# Fitting an antibody Fv to a KTSC domain-containing protein from Eikenella

The surface this binder covers on its target, a KTSC domain-containing protein from Eikenella, runs from a glutamate-bearing helix across loops rich in tyrosine and proline to the neighbouring strands. All structures and outcomes here are computational predictions, not measurements.

Target sequence: MHHQFVSSSNLLSVGYEYPVLEVRFKHGGCYQYHGVPEGVYHELLNAPSKGRYLHYQIKPFYPCYKVF

Starting Fv: VH: QVQLVQSGAEVKKPGASVKVSCKASGYTFTSDEMHWVRQAPGQGLEWMGRIYPRLGITKYAPRLQDRVTMTRDTSTSTVYMELSSLRSEDTAVYYCARLRTGFAEDYWGQGTTVTVSS VL: DVVMTQSPLSLPVTLGQPASISCKSSQSLLTANGNNMLHWFQQRPGQSPRRLIYKASNRDSGVPDRFSGSGSGTDFTLKISRVEAEDVGVYYCMQGTTEPLTFGQGTRLEIK

Here is the predicted structure of the unmutated complex.
């Protein structure tokens, strides 16, 4: 899955292949969120705080699976 | 409680257009994706496309891409599907639906019958 | 497009007996995390579709436990352990990995 680096205190990079959002954290973990609308991915990319967006708008609503 | 209420049945002539509405209630309309699926008489289900209401981002099935347009009105929590250059094979029941993988629930509108006849 | 093939297309069943419906996809629906993006829908006569099973084996809320899903990759099965009169309808599988999202042709379940 193609990733792009992001400006964030906690997130290293994000990737998206409909409907899967993949997030790589600076601490080394990588997680997939399933059933994520394309629009939610775009909103994450443009959020002032991507960590807060992930925490409040993604984690409560989409099942999460650890990749590594 | 989630509800998806669609506009009423329509009869159209070949070459015309139809615009079906789907009004949502009972959830955060703008942050959840809406799909359109149709079913010709006695036939199976065909996915037509999807819309993300907050940004208006759409994706259409390639077979229909040249004829289908999906829009929304966030002030009324309504999505629209417009199909142009109608043919007799477009006669079907048209459904809006919240189709979500990874969730225990989906929701479907009641269906809108569109009949295309000369 | 991913082709979804169901069998049988017509399934007459005696009340109280088991029923089994096969769905095969032209490509694997298995994600890297071991999730199969295959879903089952029921359409009762005159009604909108309703999802029964998501991700191959997870029952939707309110779906009776006599419905179960299994399979992986390209081969999937929906089972009804004891068919009831309310189970009459058409059953569809759908893949959720690749757009356009695609359905099987449907299996019509009838009480004989």
């Amino acid at each position: 899955m193609h990733h792009q680096f992001v400006s964030s205190s906690n997130l290293l990079s994000v990737g998206y292949e409909y409907p899967v959002l993949e997030v790589r954290f600076k601490h080394g973990g990588c997680y997939q969120y399933h059933g994520v609308p394309e629009g939610v991915y775009h909103e994450l990319l443009n959020a002032p705080s991507k960590g807060r967006y992930l925490h409040y708008q993604i984690k409560p609503f989409y099942p999460c699976y650890k990749v590594f | 409680q989630v509800q998806l209420v669609q506009s009423g049945a329509e009869v159209k002539k070949p070459g015309a257009s139809v615009k079906v509405s789907c009004k949502a209630s009972g959830y955060t309309f703008t942050s959840d994706e809406m799909h359109w699926v149709r079913q010709a008489p006695g036939q199976g289900l065909e996915w037509m496309g999807r819309i993300y209401p907050r940004l208006g981002i759409t994706k259409y099935a390639p077979r229909l891409q040249d004829r289908v347009t999906m829009t929304r009105d966030t002030s009324t929590s309504t999505v629209y599907m417009e199909l142009s250059s109608l043919r007799s094979e477009d006669t079907a029941v048209y459904y809006c639906a919240r189709l979500r993988t990874g969730f225990a629930e989906d929701y479907w509108g009641q269906g809108t019958t569109v009949t295309v006849s000369s | 497009d991913v082709v979804m093939t169901q069998s049988p297309l017509s399934l007459p069943v005696t009340l109280g007996q088991p029923a089994s419906i096969s769905c095969k996809s032209s490509q694997s629906l298995l994600t890297a995390n071991g999730n199969n993006m295959l879903h089952w829908f029921q359409q009762r006569p005159g009604q909108s579709p309703r999802r029964l099973i998501y991700k191959a084996s997870n029952r939707d809320s309110g779906v009776p436990d006599r419905f179960s899903g299994s399979g992986s990759g390209t081969d999937f099965t929906l089972k009804i352990s004891r068919v009831e009169a309310e189970d009459v309808g058409v059953y569809y599988c759908m893949q959720g990995t690749t757009e356009p999202l695609t359905f099987g042709q449907g299996t019509r379940l009838e009480i004989k």

Binder residues are marked VH or VL and numbered sequentially along each chain, not by an antibody scheme. Unmarked residues belong to the target. Each trial edits the current lead, initially the starting Fv, and is compared with it.

## The helix and the surface beside it

Q: VH Glu33, in CDR-H1, hydrogen-bonds to Tyr18 and rests against Pro37. What does VH Glu33Met do?

A: The variant is expected to be a much weaker binder and is dropped. It cannot be placed reliably on the target. Methionine is similar in length but has no carboxylate, so losing the bond to Tyr18 is a likely cause.

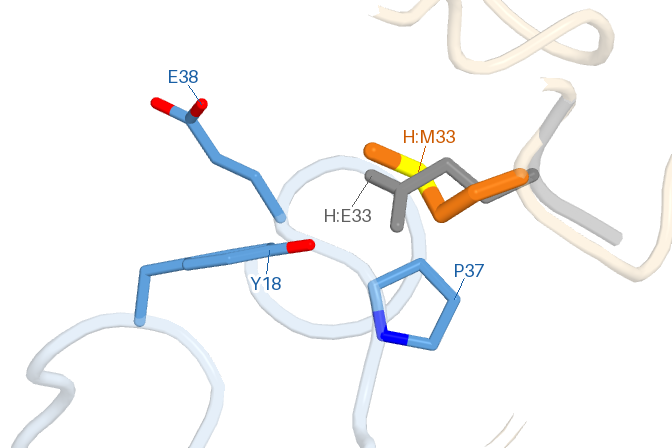
VH Glu33Met overlaid on the earlier pose, with the old side chain gray, the new one orange, and target Tyr18, Pro37 and Glu38 blue. In every panel, a dashed line is a polar contact in that particular model; the discussion ignores those that don't recur across predictions.

Q: VL Met37, in CDR-L1, only grazes His34. How does VL Met37Ile fare?

A: It performs about the same in silico, and the current lead stays. The isoleucine makes no consistent target contact, while VH Glu33 settles against Tyr18. Exchanging hydrophobic residues with so little contact probably changes little.

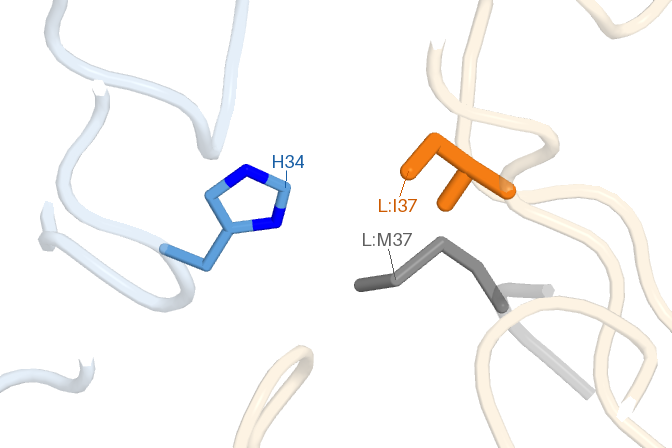
VL Met37Ile beside target His34.

Q: VH Arg54, in CDR-H2, lies against Glu43 of the helix and forms a salt bridge with it. What follows from VH Arg54His?

A: It underperforms in silico and is not kept. Its contacts are uncertain, but histidine is shorter and mostly uncharged, so it probably cannot replace the salt bridge.

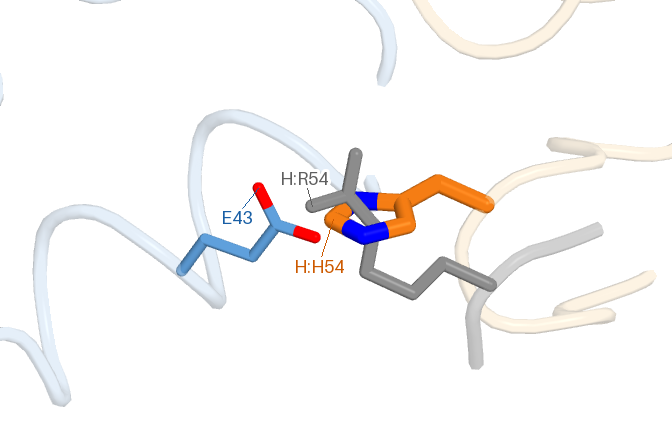
VH Arg54His beside target Glu43.

Q: VH Tyr52, in CDR-H2, covers Pro37, Gly39, Val40 and Glu43, and hydrogen-bonds to Glu43. What happens with VH Tyr52Lys?

A: A much weaker binder is expected, with no dependable binding geometry, so tyrosine stays. Lysine could in principle pair with Glu43, but charge apparently cannot replace a broad ring lying over the helix where Gly39 leaves room.

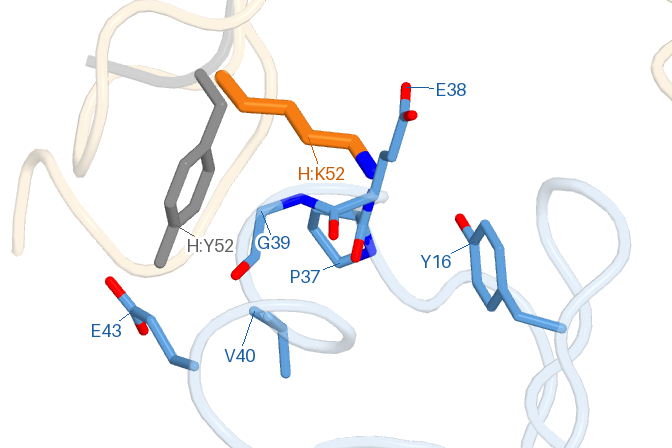
VH Tyr52Lys overlaid on the earlier pose, near target Pro37, Gly39, Val40 and Glu43.

## The loops and strands, and back to the helix

Q: VH Thr101, in CDR-H3, brushes Pro19, His34 and Gly35. What is the effect of VH Thr101Pro?

A: Predicted binding is about unchanged, and the edit is not adopted. The proline sits against Pro19 and VH Phe103 meets Pro63, but VL Lys55 loses its hydrogen bond to Tyr65. These changes may offset one another or may all be minor.

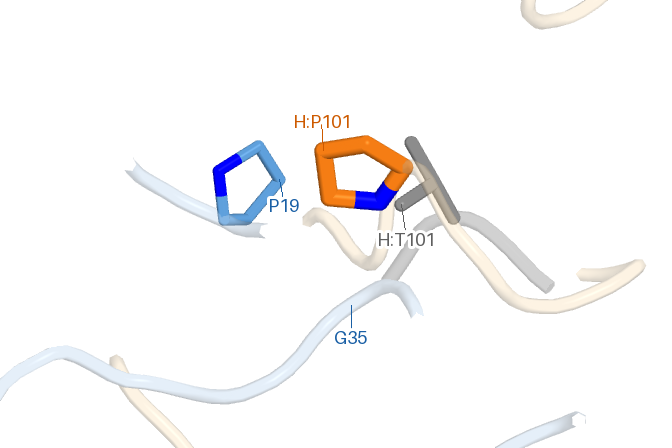
VH Thr101Pro with target Pro19 and Gly35.

Q: VL Lys55, in CDR-L2, donates that hydrogen bond to Tyr65. How does VL Lys55Arg compare?

A: It is about level with the current lead in silico, and lysine remains. Arginine keeps the charge but only skims Pro63 and Tyr65, which suggests that this hydrogen bond is dispensable.

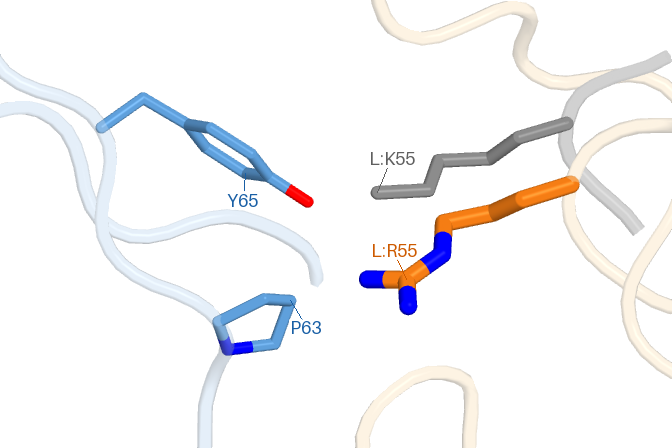
VL Lys55Arg with target Pro63 and Tyr65.

Q: VH Arg54 pairs with Glu43, while VH Arg100, in CDR-H3, lightly contacts Phe61 and Tyr62. What comes of VH Arg54His + VH Arg100Tyr?

A: The pair underperforms in silico and is discarded, with its placement unresolved. VH Arg54His alone does similarly, so the missing salt bridge could explain the result. The tyrosine offers no evident rescue, though its own effect is not isolated.

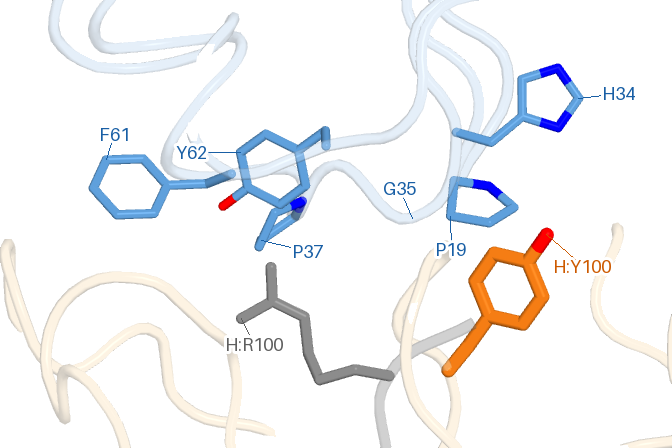
VH Arg100Tyr among target Pro19, His34, Pro37, Phe61 and Tyr62.

Q: VH Tyr52 spans the start of the helix and bonds to Glu43. What does VH Tyr52Leu do?

A: This variant is expected to be a much weaker binder and is set aside. No reliable complex emerges. Hydrophobicity alone seems insufficient, since leucine has neither the flat ring nor the hydroxyl.

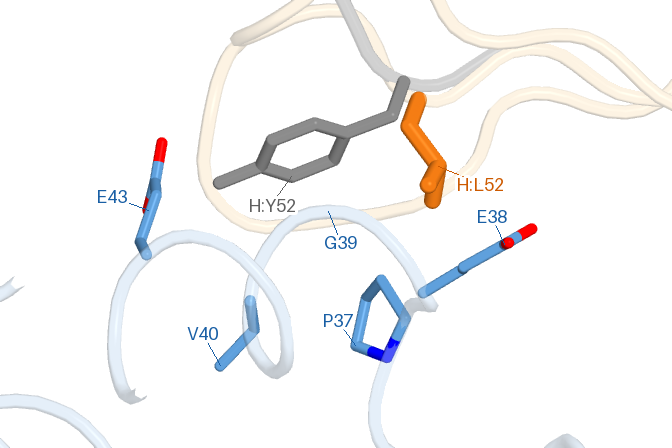
VH Tyr52Leu overlaid on the earlier pose, near target Pro37, Gly39, Val40 and Glu43.

Q: VH Tyr52 and VL Lys55 hydrogen-bond to Glu43 and Tyr65, respectively. How does VH Tyr52Gln + VL Lys55Trp fare?

A: It underperforms the current lead in silico, and neither edit is kept. Its contacts cannot be assigned. Losing the tyrosine is a plausible cause, but the edits are not separated, and it is unclear why the drop is smaller than with lysine or leucine at that VH position.

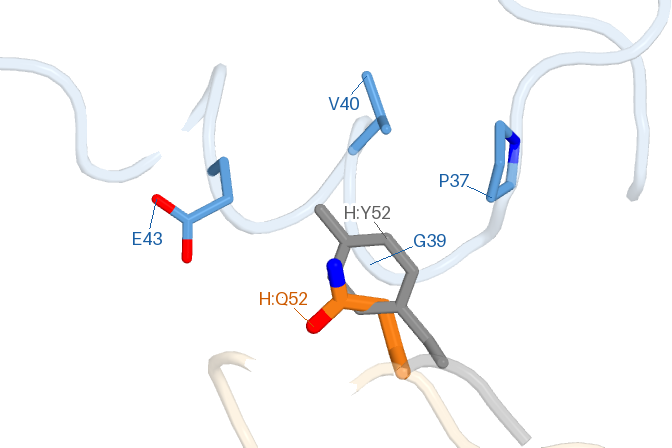
VH Tyr52Gln with target Pro37, Gly39, Val40 and Glu43.

Q: VH Leu55, in CDR-H2, leans on Gly39 and Glu43. What happens with VH Leu55Thr?

A: A weaker binder is expected, so leucine stays. The variant's position on the target is uncertain, but the shorter, more polar threonine probably covers the helix less well.

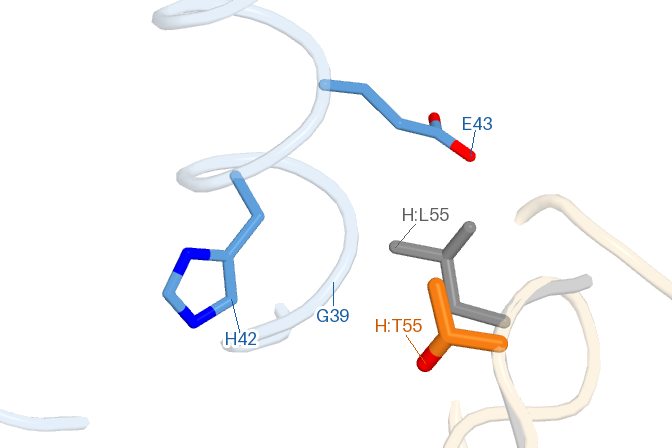
VH Leu55Thr overlaid on the earlier pose, near target Gly39, His42 and Glu43.

## Around target Tyr18 and His34

Q: VH Glu33 sits by Pro37 and bonds to Tyr18. What is the result of VH Glu33Tyr?

A: It underperforms by a wide margin in silico and is dropped, with no trustworthy complex to inspect. Although tyrosine can hydrogen-bond, its bulky neutral ring probably cannot reproduce the carboxylate's fit.

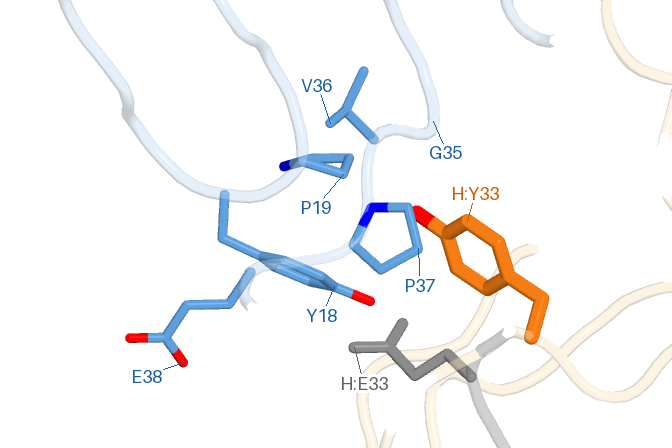
VH Glu33Tyr among target Tyr18, Pro19, Pro37 and Glu38.

Q: VH Arg50, in CDR-H2, lies along Tyr18 and forms a salt bridge with Glu38. How does VH Arg50Val compare?

A: It is expected to be a much weaker binder, and arginine is retained. No clear binding arrangement is found. Valine lacks both reach and charge, so it likely gives up both interactions at once.

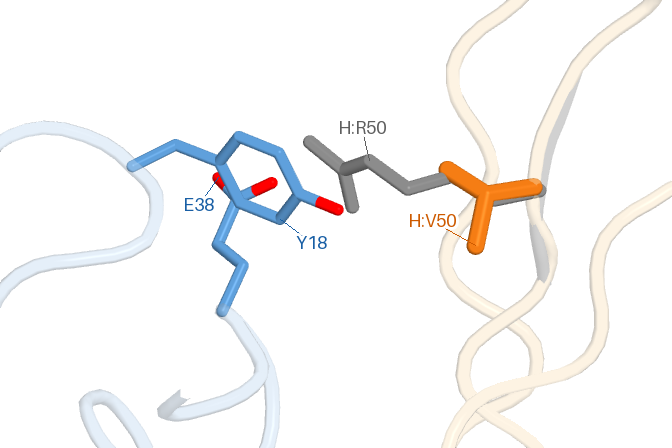
VH Arg50Val overlaid on the earlier pose, near target Tyr18 and Glu38.

Q: VH Thr101 only grazes Pro19, His34 and Gly35, and VL Asn35, in CDR-L1, just reaches His34 and Tyr65. What does VH Thr101Phe + VL Asn35Tyr do?

A: The pair outperforms in silico and becomes the current lead. VH Phe101 rests against Tyr18 and Pro19, and VL Tyr35 against His34 and Tyr65. VH Glu33 also gains close contact with Tyr18, as does VH Phe103 with Pro63. The larger rings plausibly fill loose spaces beside the target's own rings, but neither edit can be credited alone.

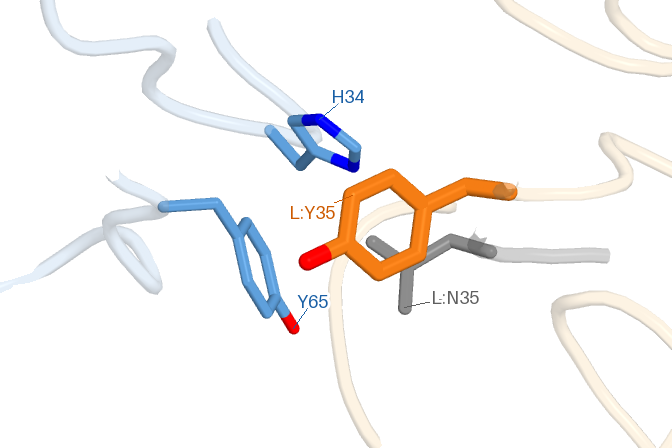
VL Asn35Tyr with target His34 and Tyr65.

Q: VH Glu33 now touches Tyr18 and Pro37 and hydrogen-bonds to both Tyr18 and the backbone of Glu38. How does VH Glu33Tyr fare in this setting?

A: Again a much weaker binder is expected, with no reliable placement, and glutamate stays. The added aromatic contacts apparently cannot make up for its hydrogen bonds.

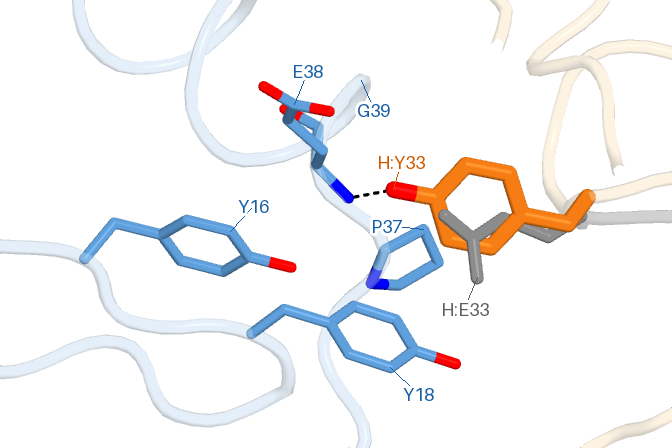
VH Glu33Tyr among target Tyr16, Tyr18, Pro37, Glu38 and Gly39.

Q: VL Thr31, in CDR-L1, touches His34 in the starting Fv but has no consistent target contact in the current lead. What follows from VL Thr31Ile?

A: The variant is expected to be a stronger binder, and the edit is carried forward. Isoleucine lightly contacts Val20, Gln32 and His34, and VL Lys55 gains a hydrogen bond to His34. Extra nonpolar surface over the strands may help, though such faint contacts explain the gain only partly.

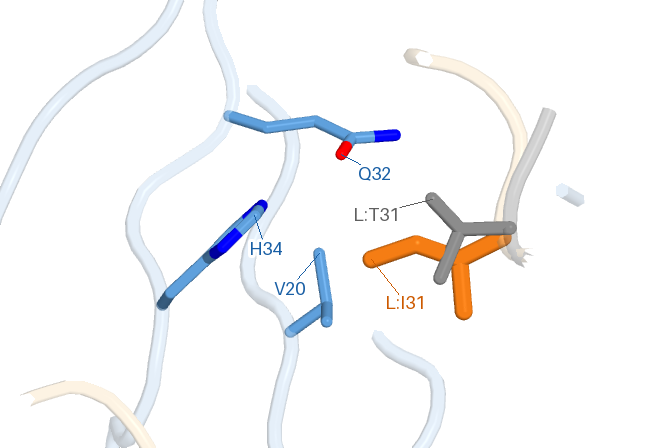
VL Thr31Ile with target Val20, Gln32 and His34.

## On either side of target Pro37

Q: VH Ser31, in CDR-H1, makes glancing contact with Pro37 and Tyr62. What is the effect of VH Ser31Arg?

A: It outperforms the current lead in silico and replaces it. Arginine lies against Phe61 and hydrogen-bonds to Tyr62 and the backbone of Gln57. VH Phe101 regains contact with Tyr18, and VH Phe103 meets Gly35. The long side chain probably helps by reaching partners that serine cannot.

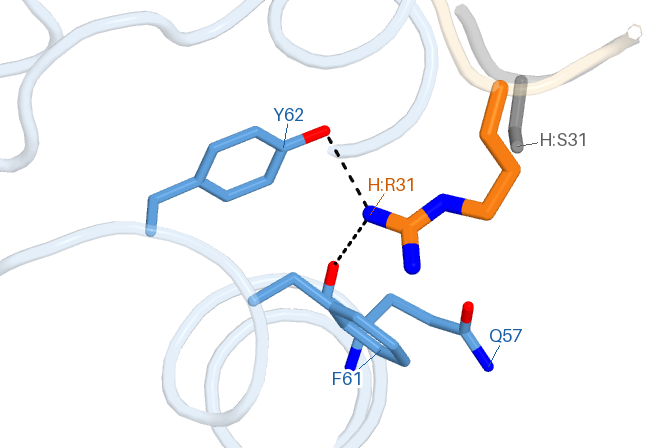
VH Ser31Arg with target Gln57, Phe61 and Tyr62.

Q: VH Tyr52 still covers Pro37, Gly39, Val40 and Glu43, while VL Ala32, in CDR-L1, brushes Gln32. What comes of VH Tyr52Asp + VL Ala32Gln?

A: It underperforms heavily in silico, and neither edit is kept. VH Asp52 contacts only Gly39, bonding to its backbone, and VL Gln32 bonds to the backbone of Met1. Elsewhere, VH Arg54 meets Val40, VH Ile57 meets Glu38, and the VH Arg31 backbone bonds to Tyr62. However, the bonds from VH Arg31 to Gln57 and from VL Asn33 to Lys66 disappear, as does the VH Phe103 contact with Gly35. Replacing the ring with a negative charge beside an acidic helix is a likely cause, though not an isolated one.

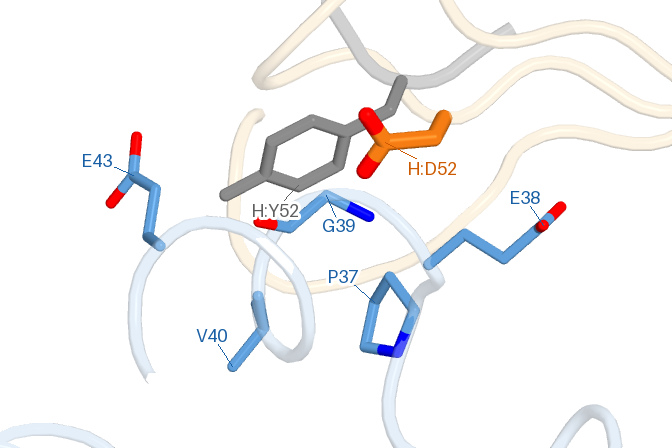
VH Tyr52Asp with target Pro37, Glu38, Gly39, Val40 and Glu43.

Q: VH Tyr52 offers the helix an aromatic ring and Glu43 a hydroxyl. How does VH Tyr52His compare?

A: A much weaker binder is expected, and the current lead stands. The variant's contacts are unresolved. Histidine is aromatic but smaller and more polar, so it probably cannot both cover the helix and reach Glu43.

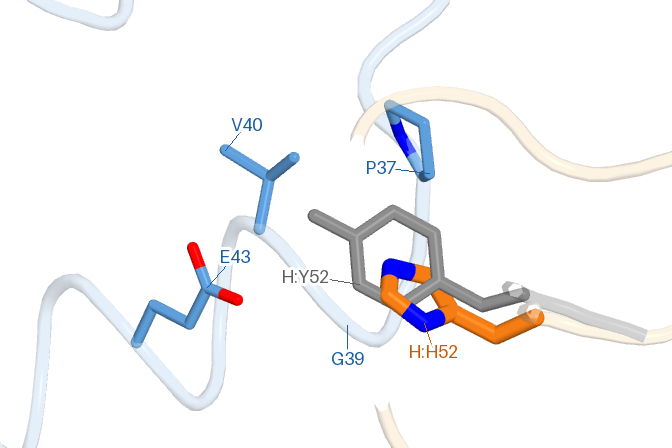
VH Tyr52His with target Pro37, Gly39, Val40 and Glu43.

## The whole interface

The best design carries VH Ser31Arg + VH Thr101Phe + VL Thr31Ile + VL Asn35Tyr. It is expected to be a much stronger binder than the starting Fv, and its interface is predicted with moderate confidence.

Final Fv: VH: QVQLVQSGAEVKKPGASVKVSCKASGYTFTRDEMHWVRQAPGQGLEWMGRIYPRLGITKYAPRLQDRVTMTRDTSTSTVYMELSSLRSEDTAVYYCARLRFGFAEDYWGQGTTVTVSS VL: DVVMTQSPLSLPVTLGQPASISCKSSQSLLIANGYNMLHWFQQRPGQSPRRLIYKASNRDSGVPDRFSGSGSGTDFTLKISRVEAEDVGVYYCMQGTTEPLTFGQGTRLEIK

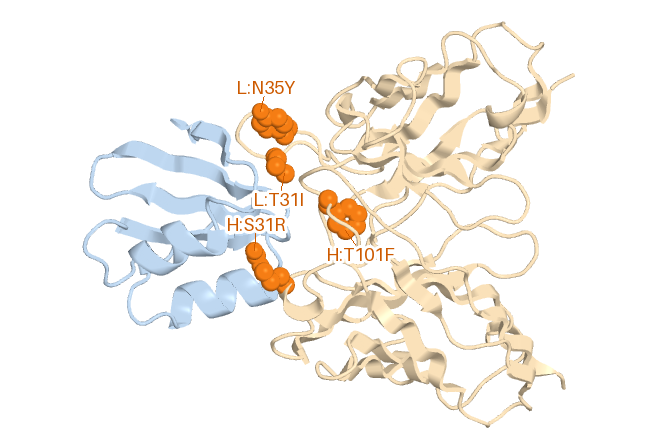
The final complex, with the target pale blue, the binder pale orange and the side chains that differ from the start as orange spheres.

The predictions favor a binder that holds Tyr18 and the acidic helix with specific side chains: VH Glu33 for hydrogen bonds, VH Arg50 and VH Arg54 for salt bridges to Glu38 and Glu43, and VH Tyr52 and VH Leu55 to cover the surface around Gly39.

Around that core, they favor larger side chains at several loosely engaged positions. These are VH Arg31 reaching Gln57, Phe61 and Tyr62, nonpolar VL Ile31 over the strands, and the aromatics VH Phe101 and VL Tyr35, tested only together. The conservative swaps at VL Met37 and VL Lys55 make little predicted difference.

They disfavor trading the VH Glu33 carboxylate for a hydrophobic or aromatic group, removing either salt bridge, shortening VH Leu55, or replacing VH Tyr52, for which no tested variant is a match.